Designing a minibinder against PTS glucose transporter subunit IIA

How does a small protein cover a patch of oily side chains when charged ones lie right beside them? This site on the PTS glucose transporter subunit IIA from Mollicutes mixes methionine, valine and phenylalanine with acidic residues and histidines. Burying the nonpolar groups is generally favorable, but stripping water from the polar ones has a cost.

Target sequence: MWPFKKKNIEILAPCDGEIVRLDKVEDDVFREKMMGDGFAIIPSSKDFFAPISGKLVTVFPTKHAYGIQTKQGVEILIHIGLDTVSLNGAGFDSVVEQDQMIKANEKLVTVDLKKIAKKVPSITTPIVFTNPMEKSIEIVKFGKVKQGEVVAILK

Starting minibinder, 87 residues: VAKKLYTFDGVLLAKIDIVGLARLVLEEIQAGPTEYSARRVKKLVEDYILAQEQAGDKTGQAERQARKLLMKFEAAYEAEKKRKGLN

Predicted starting complex, target first:
Amino acid sequence: MWPFKKKNIEILAPCDGEIVRLDKVEDDVFREKMMGDGFAIIPSSKDFFAPISGKLVTVFPTKHAYGIQTKQGVEILIHIGLDTVSLNGAGFDSVVEQDQMIKANEKLVTVDLKKIAKKVPSITTPIVFTNPMEKSIEIVKFGKVKQGEVVAILK
Amino acid sequence: VAKKLYTFDGVLLAKIDIVGLARLVLEEIQAGPTEYSARRVKKLVEDYILAQEQAGDKTGQAERQARKLLMKFEAAYEAEKKRKGLN
């Protein structure tokens, strides 16, 4: 019987970087939680990996943002940088397609962080739960992280 | 034949993402919702959904997210009516 474990959904760091609170994001859409609650990562590595397993229900045509739906129906949006839709895909080398199944830690995209940082307000990357399915979000690590570390839990 | 659909400022809706739509809705909320802006936001959201369907959205995710944004606007409008004593 022991250990008894609850089935929490773990959210992994999609890249190396710094985990910050969503209210520190320099964009009112995210700061006001118009897209949902969550957190952000300030990336320090160019490769971004899926933070959760599921179906890629959205791969934005400009490849700057990715929507993943879990089998429980939880929906997460990874939005790489701020105002990055305006780049029309410049600096984003995606390796995934719409409706593809993806596992946590599988690669989504390689991003030229230096190039995009010169052209947009911020490379800060919100990770928000567009459909939390009545689950609450607990951020379990702030500050410096490496790709693949558990940084949040849905419970 | 696919119709070209635009924001209030003449930007093609096919060229904005759900975050861009959220920004437009938030701006209307922050400006103080009115009956006129409520009709505009509803049309904007419906036009966005159609633009995304024409662009190949097969999942309904754009529609679900866009309708959640409309609901946020409508809640803000109801709150504004109560603050001003309107019905």
């Amino acid at each position: 019987m022991w250990p008894f474990k609850k089935k929490n959904i773990e959210i992994l760091a999609p890249c190396d970087g710094e985990i910050v609170r969503l209210d520190k994001v320099e964009d009112d859409v995210f700061r006001e939680k118009m897209m949902g609650d969550g957190f952000a990562i300030i990336p320090s590595s160019k490769d971004f990996f899926a933070p959760i397993s599921g179906k890629l229900v959205t791969v934005f045509p400009t490849k700057h943002a990715y929507g993943i739906q879990t089998k429980q129906g939880v929906e997460i949006l990874i939005h790489i940088g701020l105002d990055t839709v305006s780049l029309n895909g410049a600096g984003f080398d995606s390796v995934v397609e719409q409706d593809q199944m993806i596992k946590a830690n599988e690669k989504l995209v390689t991003v030229d962080l230096k190039k995009i940082a010169k052209k947009v307000p911020s490379i800060t990357t919100p990770i928000v739960f567009t459909n939390p399915m009545e689950k609450s979000i607990e951020i379990v690590k702030f500050g410096k992280v490496k790709q693949g570390e558990v940084v949040a839990i849905l419970k | 034949v696919a119709k070209k659909l635009y924001t209030f400022d003449g930007v093609l809706l096919a060229k904005i993402d759900i975050v861009g739509l959220a920004r437009l809705v938030l701006e209307e909320i922050q400006a103080g919702p009115t009956e006129y802006s409520a009709r505009r936001v509803k049309k904007l959201v419906e036009d966005y959904i159609l633009a995304q369907e024409q662009a190949g959205d097969k999942t309904g995710q754009a529609e679900r997210q866009a309708r959640k944004l409309l609901m946020k606007f409508e809640a803000a409008y109801e709150a504004e009516k109560k603050r001003k004593g309107l019905n």

All structures and binding outcomes here come from computation, and none has been measured. Each mutant is compared with the parent sequence, meaning the best design up to that point. Mutations are always in the binder, and target residues are identified as such.

1. What happens when helix 1 takes both R23→V and I29→A? Prediction: The mutant ranks far worse. In the parent sequence, R23 forms salt bridges with target D27 and D83 and rests against target V29, while I29 only grazes target M34. The mutant cannot be placed reliably on the target. Losing the charge pairing is a plausible cause, although this pair does not separate the two mutations.

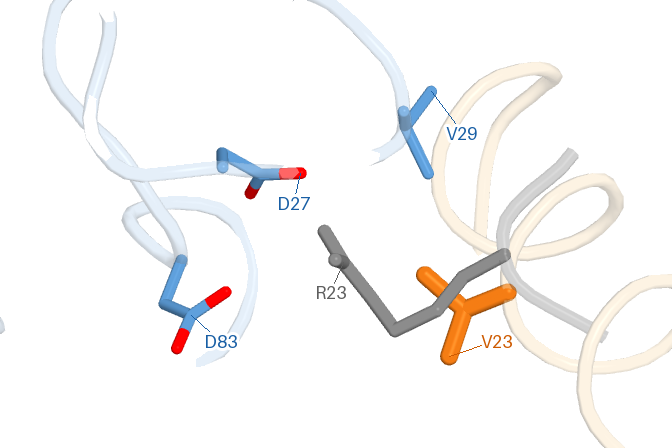
R23→V laid onto the parent's pose near target D27, V29 and D83, with the old side chain gray, the new one orange and target residues blue. In every panel, a dashed line is a polar contact in that particular model; the text goes by what most predictions agree on, which may be fewer bonds.

2. Does Q65→S, a shorter polar side chain in helix 3, make a difference? Prediction: It is tolerated, with no real change in rank. Q65 only brushes target T130, and serine makes no lasting contact, so there is apparently little to lose. The parent sequence stays.

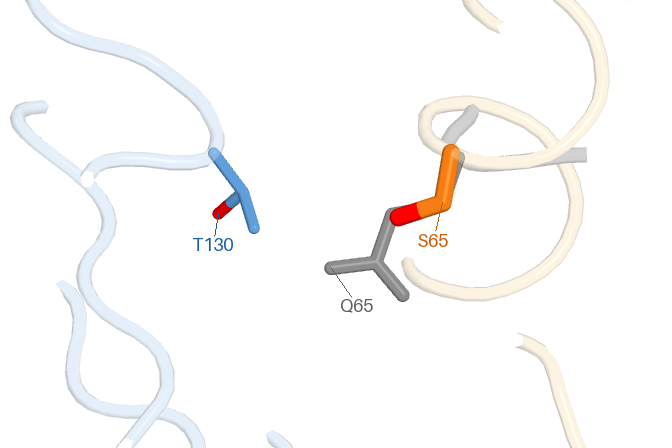
Q65→S beside target T130.

3. What about I18→H in helix 1 together with Q61→A in helix 3? Prediction: The effect is about neutral, and neither mutation is kept. Position 18 trades target M35 for target F60. A61 still touches target V57 but lacks the glutamine's hydrogen bond to target E75. New hydrogen bonds, from binder D17 to target H79 and from binder T59 to the backbone of target V57, may offset that loss.

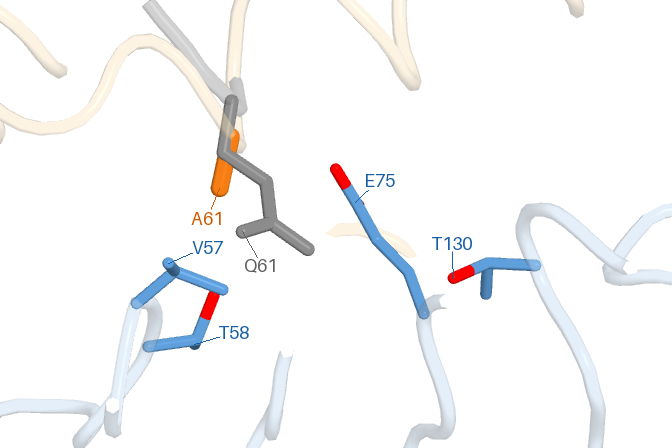
Q61→A with target V57, T58, E75 and T130.

4. How does helix 1 respond to L26→Y? Prediction: The mutation is expected to hurt. L26 nestles among target D28, V29, E32 and M34, and tyrosine keeps these neighbors except for V29. A long, flat ring probably follows this surface less closely than a branched aliphatic side chain does.

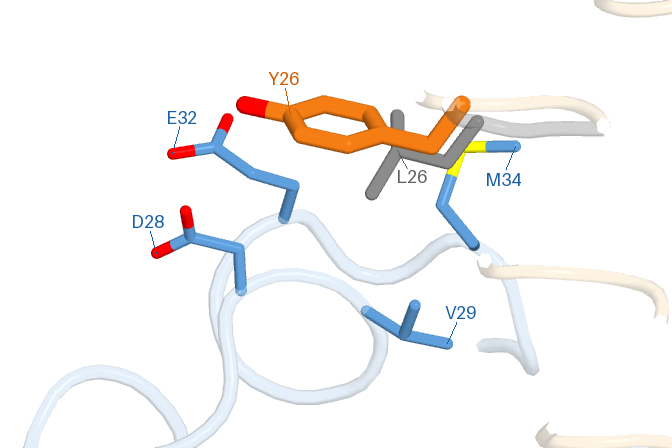
L26→Y among target D28, V29, E32 and M34.

5. Suppose K58→W, in a loop, is combined with Q65→N? Prediction: This mutant ranks better and becomes the parent sequence. Neither lysine nor tryptophan at 58 holds a steady contact with the target, and N65 merely skims target E75 and T130, where glutamine skims T130. The contacts do not explain the gain, and neither mutation can claim it alone.

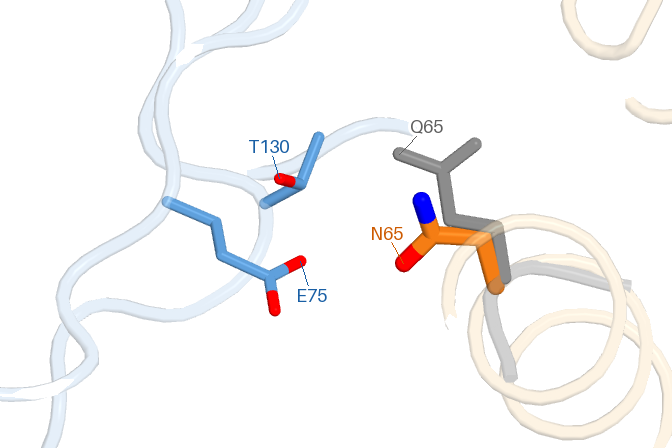
Q65→N near target E75 and T130.

6. What follows from E53→A in helix 2, with N65→Q restoring the glutamine? Prediction: The rank hardly moves, so the parent sequence stands. Position 53 engages the target in neither form, while Q65 settles against target T130. Either amide seems acceptable at 65.

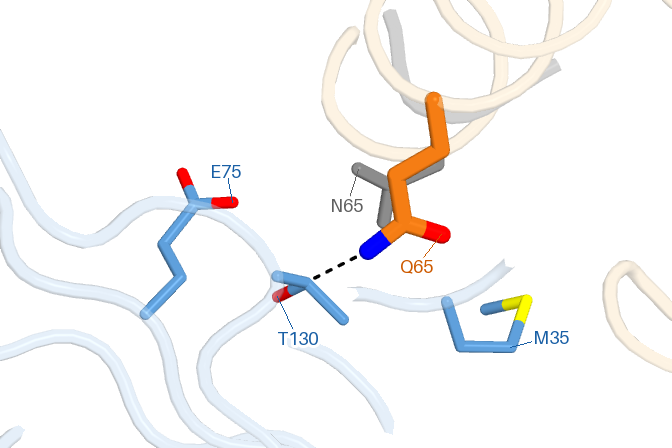
N65→Q with target M35, E75 and T130.

7. How do V19→S and Q30→N fare in helix 1? Prediction: The pair is expected to be severely damaging. V19 lies against target F30 and H79. Serine stays by F30 and hydrogen-bonds to H79, while N30 gives up a faint contact with target D28. Binder D17 and A22 also gain contacts, to no avail. Nonpolar cover at 19 may be worth more than an added hydrogen bond, though the mutation at 30 could contribute.

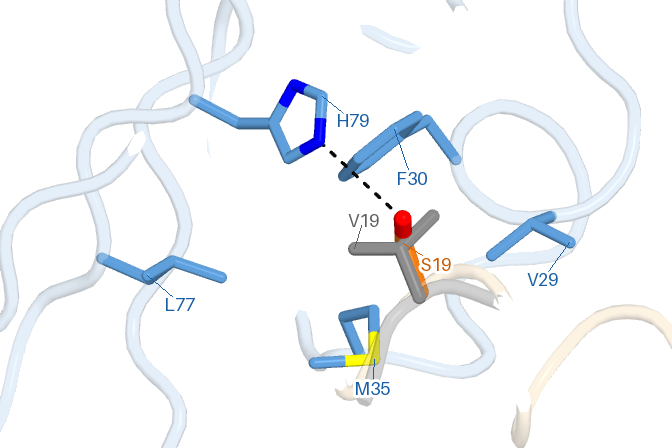
V19→S amid target V29, F30, M35, L77 and H79.

8. Does reversing a charge with E53→K matter? Prediction: The mutant performs about like the parent sequence in silico and is not kept. Neither side chain has a stable partner on the target, which probably explains the indifference. Elsewhere, binder V19 picks up target V29 and binder A22 picks up target M35, without evident benefit.

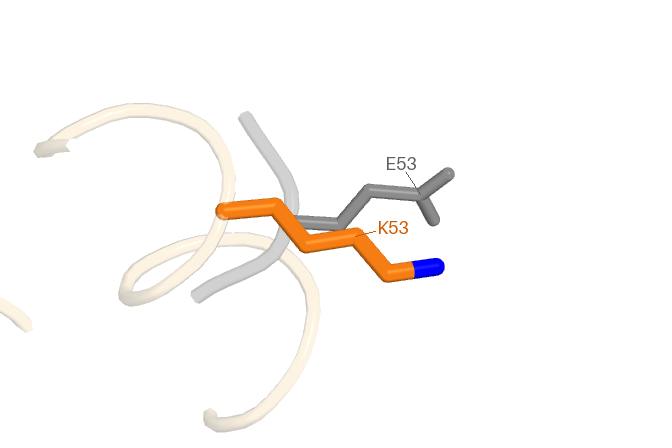
E53→K, with no target residue near enough to draw.

9. What if L26→R in helix 1 accompanies L69→Y in helix 3? Prediction: The effect is strongly negative. R26 retains the leucine's neighbors and adds salt bridges to target D28 and E32. Y69 keeps target M34 and reaches target M35 as well. These richer contacts do not account for the fall. One possibility is that burying polar groups beside the methionines costs more than the new interactions repay.

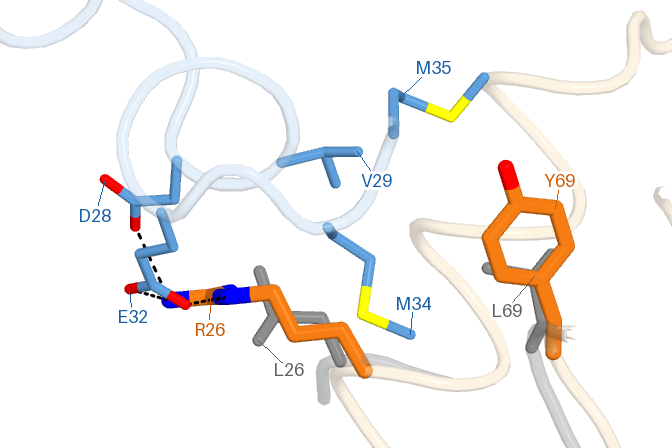
L26→R and L69→Y with target D28, V29, E32, M34 and M35.

10. Where does L26→A with N65→H land? Prediction: It underperforms badly in silico. In the parent sequence, L26 spans target D28, V29, E32 and M34, whereas N65 is only in glancing contact. No trustworthy arrangement of the mutant complex emerges. Alanine is probably too small to fill the leucine's place, but the histidine may share the blame.

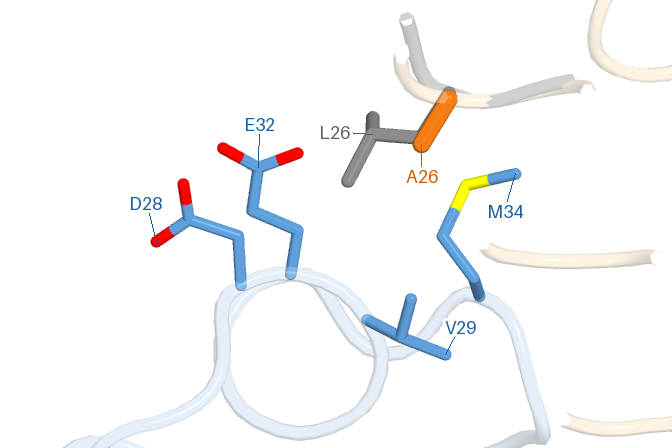
L26→A by target D28, V29, E32 and M34.

11. And L26→V, paired with the loop mutation T59→I? Prediction: The mutant ranks worse. Valine holds on to target V29 and M34 but no longer reaches target D28 and E32. I59 loses the threonine's light touch on target V57 and Q98. Although the two effects are entangled, the result suggests that position 26 needs reach as well as nonpolar character.

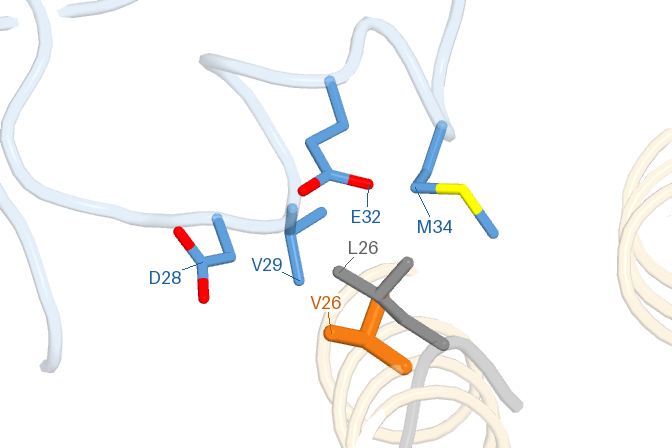
L26→V facing target D28, V29, E32 and M34.

12. What do two larger nonpolar side chains, A22→M and N65→F, bring? Prediction: They are expected to hurt greatly. A22 in helix 1 sits against target V29, and N65 lies at the fringe of target E75 and T130. The mutant's position on the target is too uncertain for its contacts to be read. Crowding at either site is a reasonable guess.

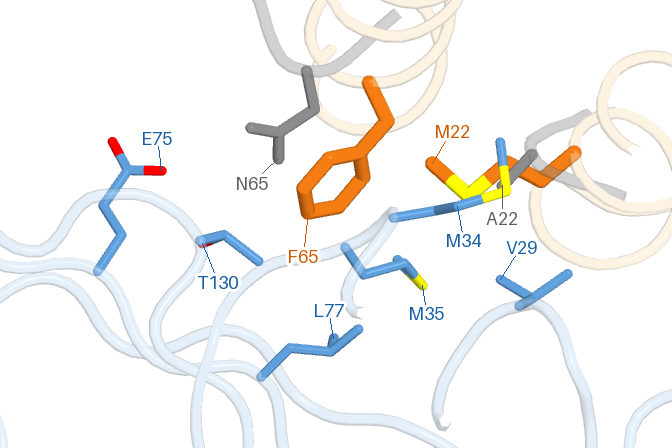
A22→M and N65→F with target V29, M34, M35, E75, L77 and T130.

13. What does R23→I do by itself? Prediction: It ranks far worse, and no dependable binding geometry is found. In the current parent sequence, R23 pairs with target D27 and leans on target V29. Isoleucine offers nonpolar surface but has neither the charge nor the length. This single mutation agrees with the earlier valine mutant and suggests that the long, basic side chain anchors helix 1.

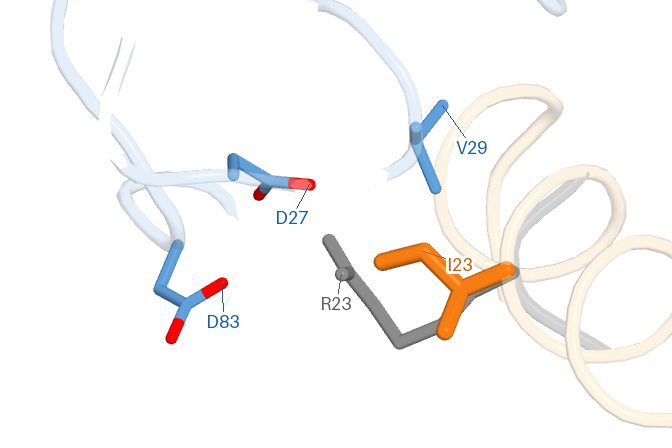
R23→I laid onto the parent's pose, with target D27, V29 and D83.

14. How does added bulk play out with A62→I in helix 3? Prediction: The mutation is advantageous and is carried forward. Alanine makes no consistent contact, whereas isoleucine reaches target T58, plausibly covering unused surface on that strand. Wider shifts may also count: binder D17 gains a hydrogen bond to target H79, binder V19 meets target V29 and binder D57 meets target P61, while binder V25 leaves target M34.

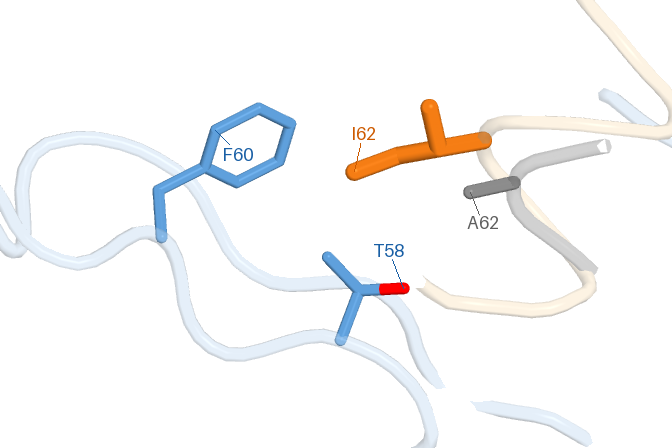
A62→I next to target T58 and F60.

15. What comes of putting a ring beside the target's aromatic residues with D17→F? Prediction: The effect is negative. From its loop, D17 touches target F60, H64 and V85 and hydrogen-bonds to target H64 and H79. Phenylalanine still meets F60 and H64 but loses V85 and the hydrogen bonds, and the packing along helix 1 shifts. The histidines appear to prefer a compact polar partner.

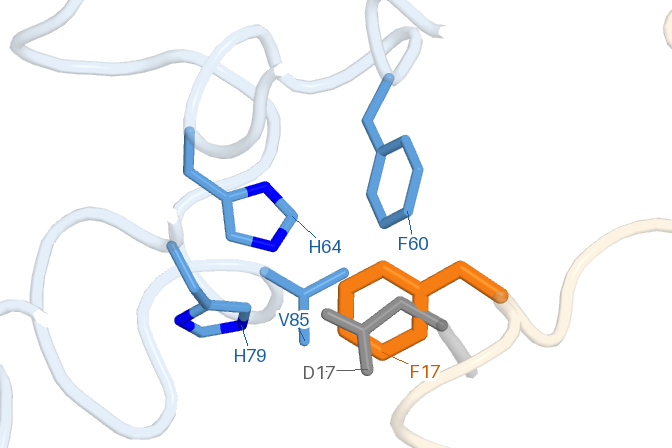
D17→F with target F60, H64, H79 and V85.

16. How about the loop mutation L12→D together with Q61→F in helix 3? Prediction: The mutant outperforms the parent sequence in silico and replaces it. Q61 contacts target V57 and E75 and hydrogen-bonds to target T58, T130 and the backbone of I76. F61 exchanges those bonds for broad packing across target V57, T58, F60, G67, E75, L77 and T130, although binder I62 loses target T58. Position 12 has no steady contact in either form. The ring's fit against the strands is therefore the likelier explanation, but it is not tested alone.

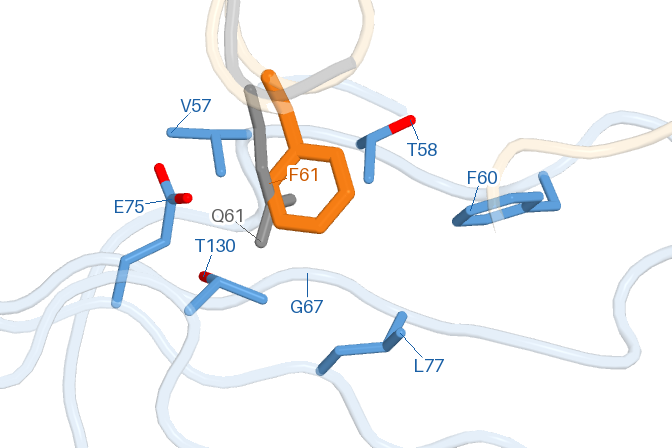
Q61→F against target V57, T58, F60, G67, E75, L77 and T130.

17. Do R39→K in helix 2 and D57→N in a loop shift the balance? Prediction: The pair is tolerated, ranking about the same, and is not adopted. Position 39 has no regular target partner before or after. Asparagine at 57 rests on target P61 just as aspartate does, so that contact seems not to need a charge.

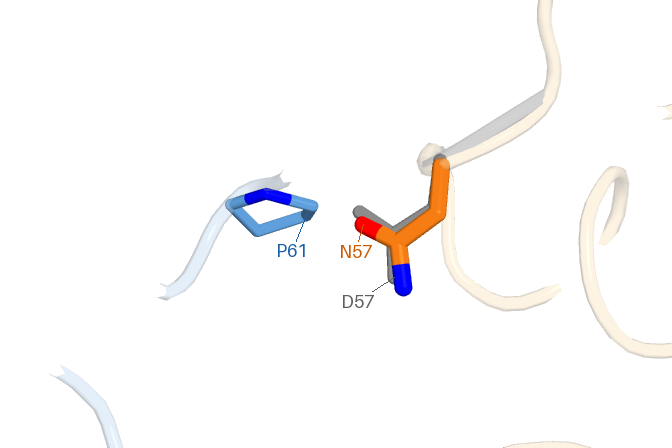
D57→N beside target P61.

The best design overall is mutant 16, which carries L12→D, K58→W, Q61→F, A62→I and Q65→N. It ranks far better than the start, and its interface is predicted with confidence.

Final sequence: VAKKLYTFDGVDLAKIDIVGLARLVLEEIQAGPTEYSARRVKKLVEDYILAQEQAGDWTGFIERNARKLLMKFEAAYEAEKKRKGLN

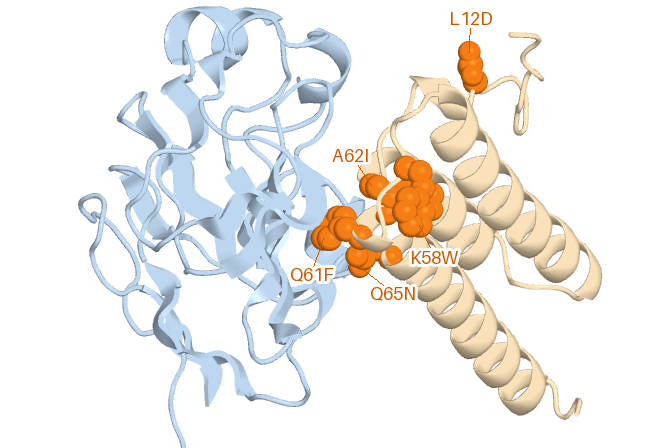
The whole final complex, with the target pale blue, the binder pale orange and side chains that differ from the start as orange spheres.

So what does this target want from a binder? Along helix 1, the predictions favor arginine at 23 to pair with target D27, and leucine at 26 to fit against target V29 and M34. On the weaker evidence of double mutants, they also favor a nonpolar valine at 19 and a small alanine at 22. Just before that helix, they prefer aspartate at 17, hydrogen-bonded to target H64 and H79.

On helix 3, the best-ranked design lays phenylalanine at 61 across the target's strands, with isoleucine beside it at 62. Binder R64 pairs with target E75, binder K68 bonds to the backbone of target T130, and binder L69 and K72 cover target M34, though none of these is varied alone. Position 53 accepts either charge, and 65 accepts serine or either amide.

The predictions argue against aliphatic replacements at 23, phenylalanine at 17 and tyrosine at 26, and more tentatively against a shorter or charged residue at 26, serine at 19 and bulk at 22. They also counsel against trading well-fitted nonpolar packing for extra hydrogen bonds or salt bridges.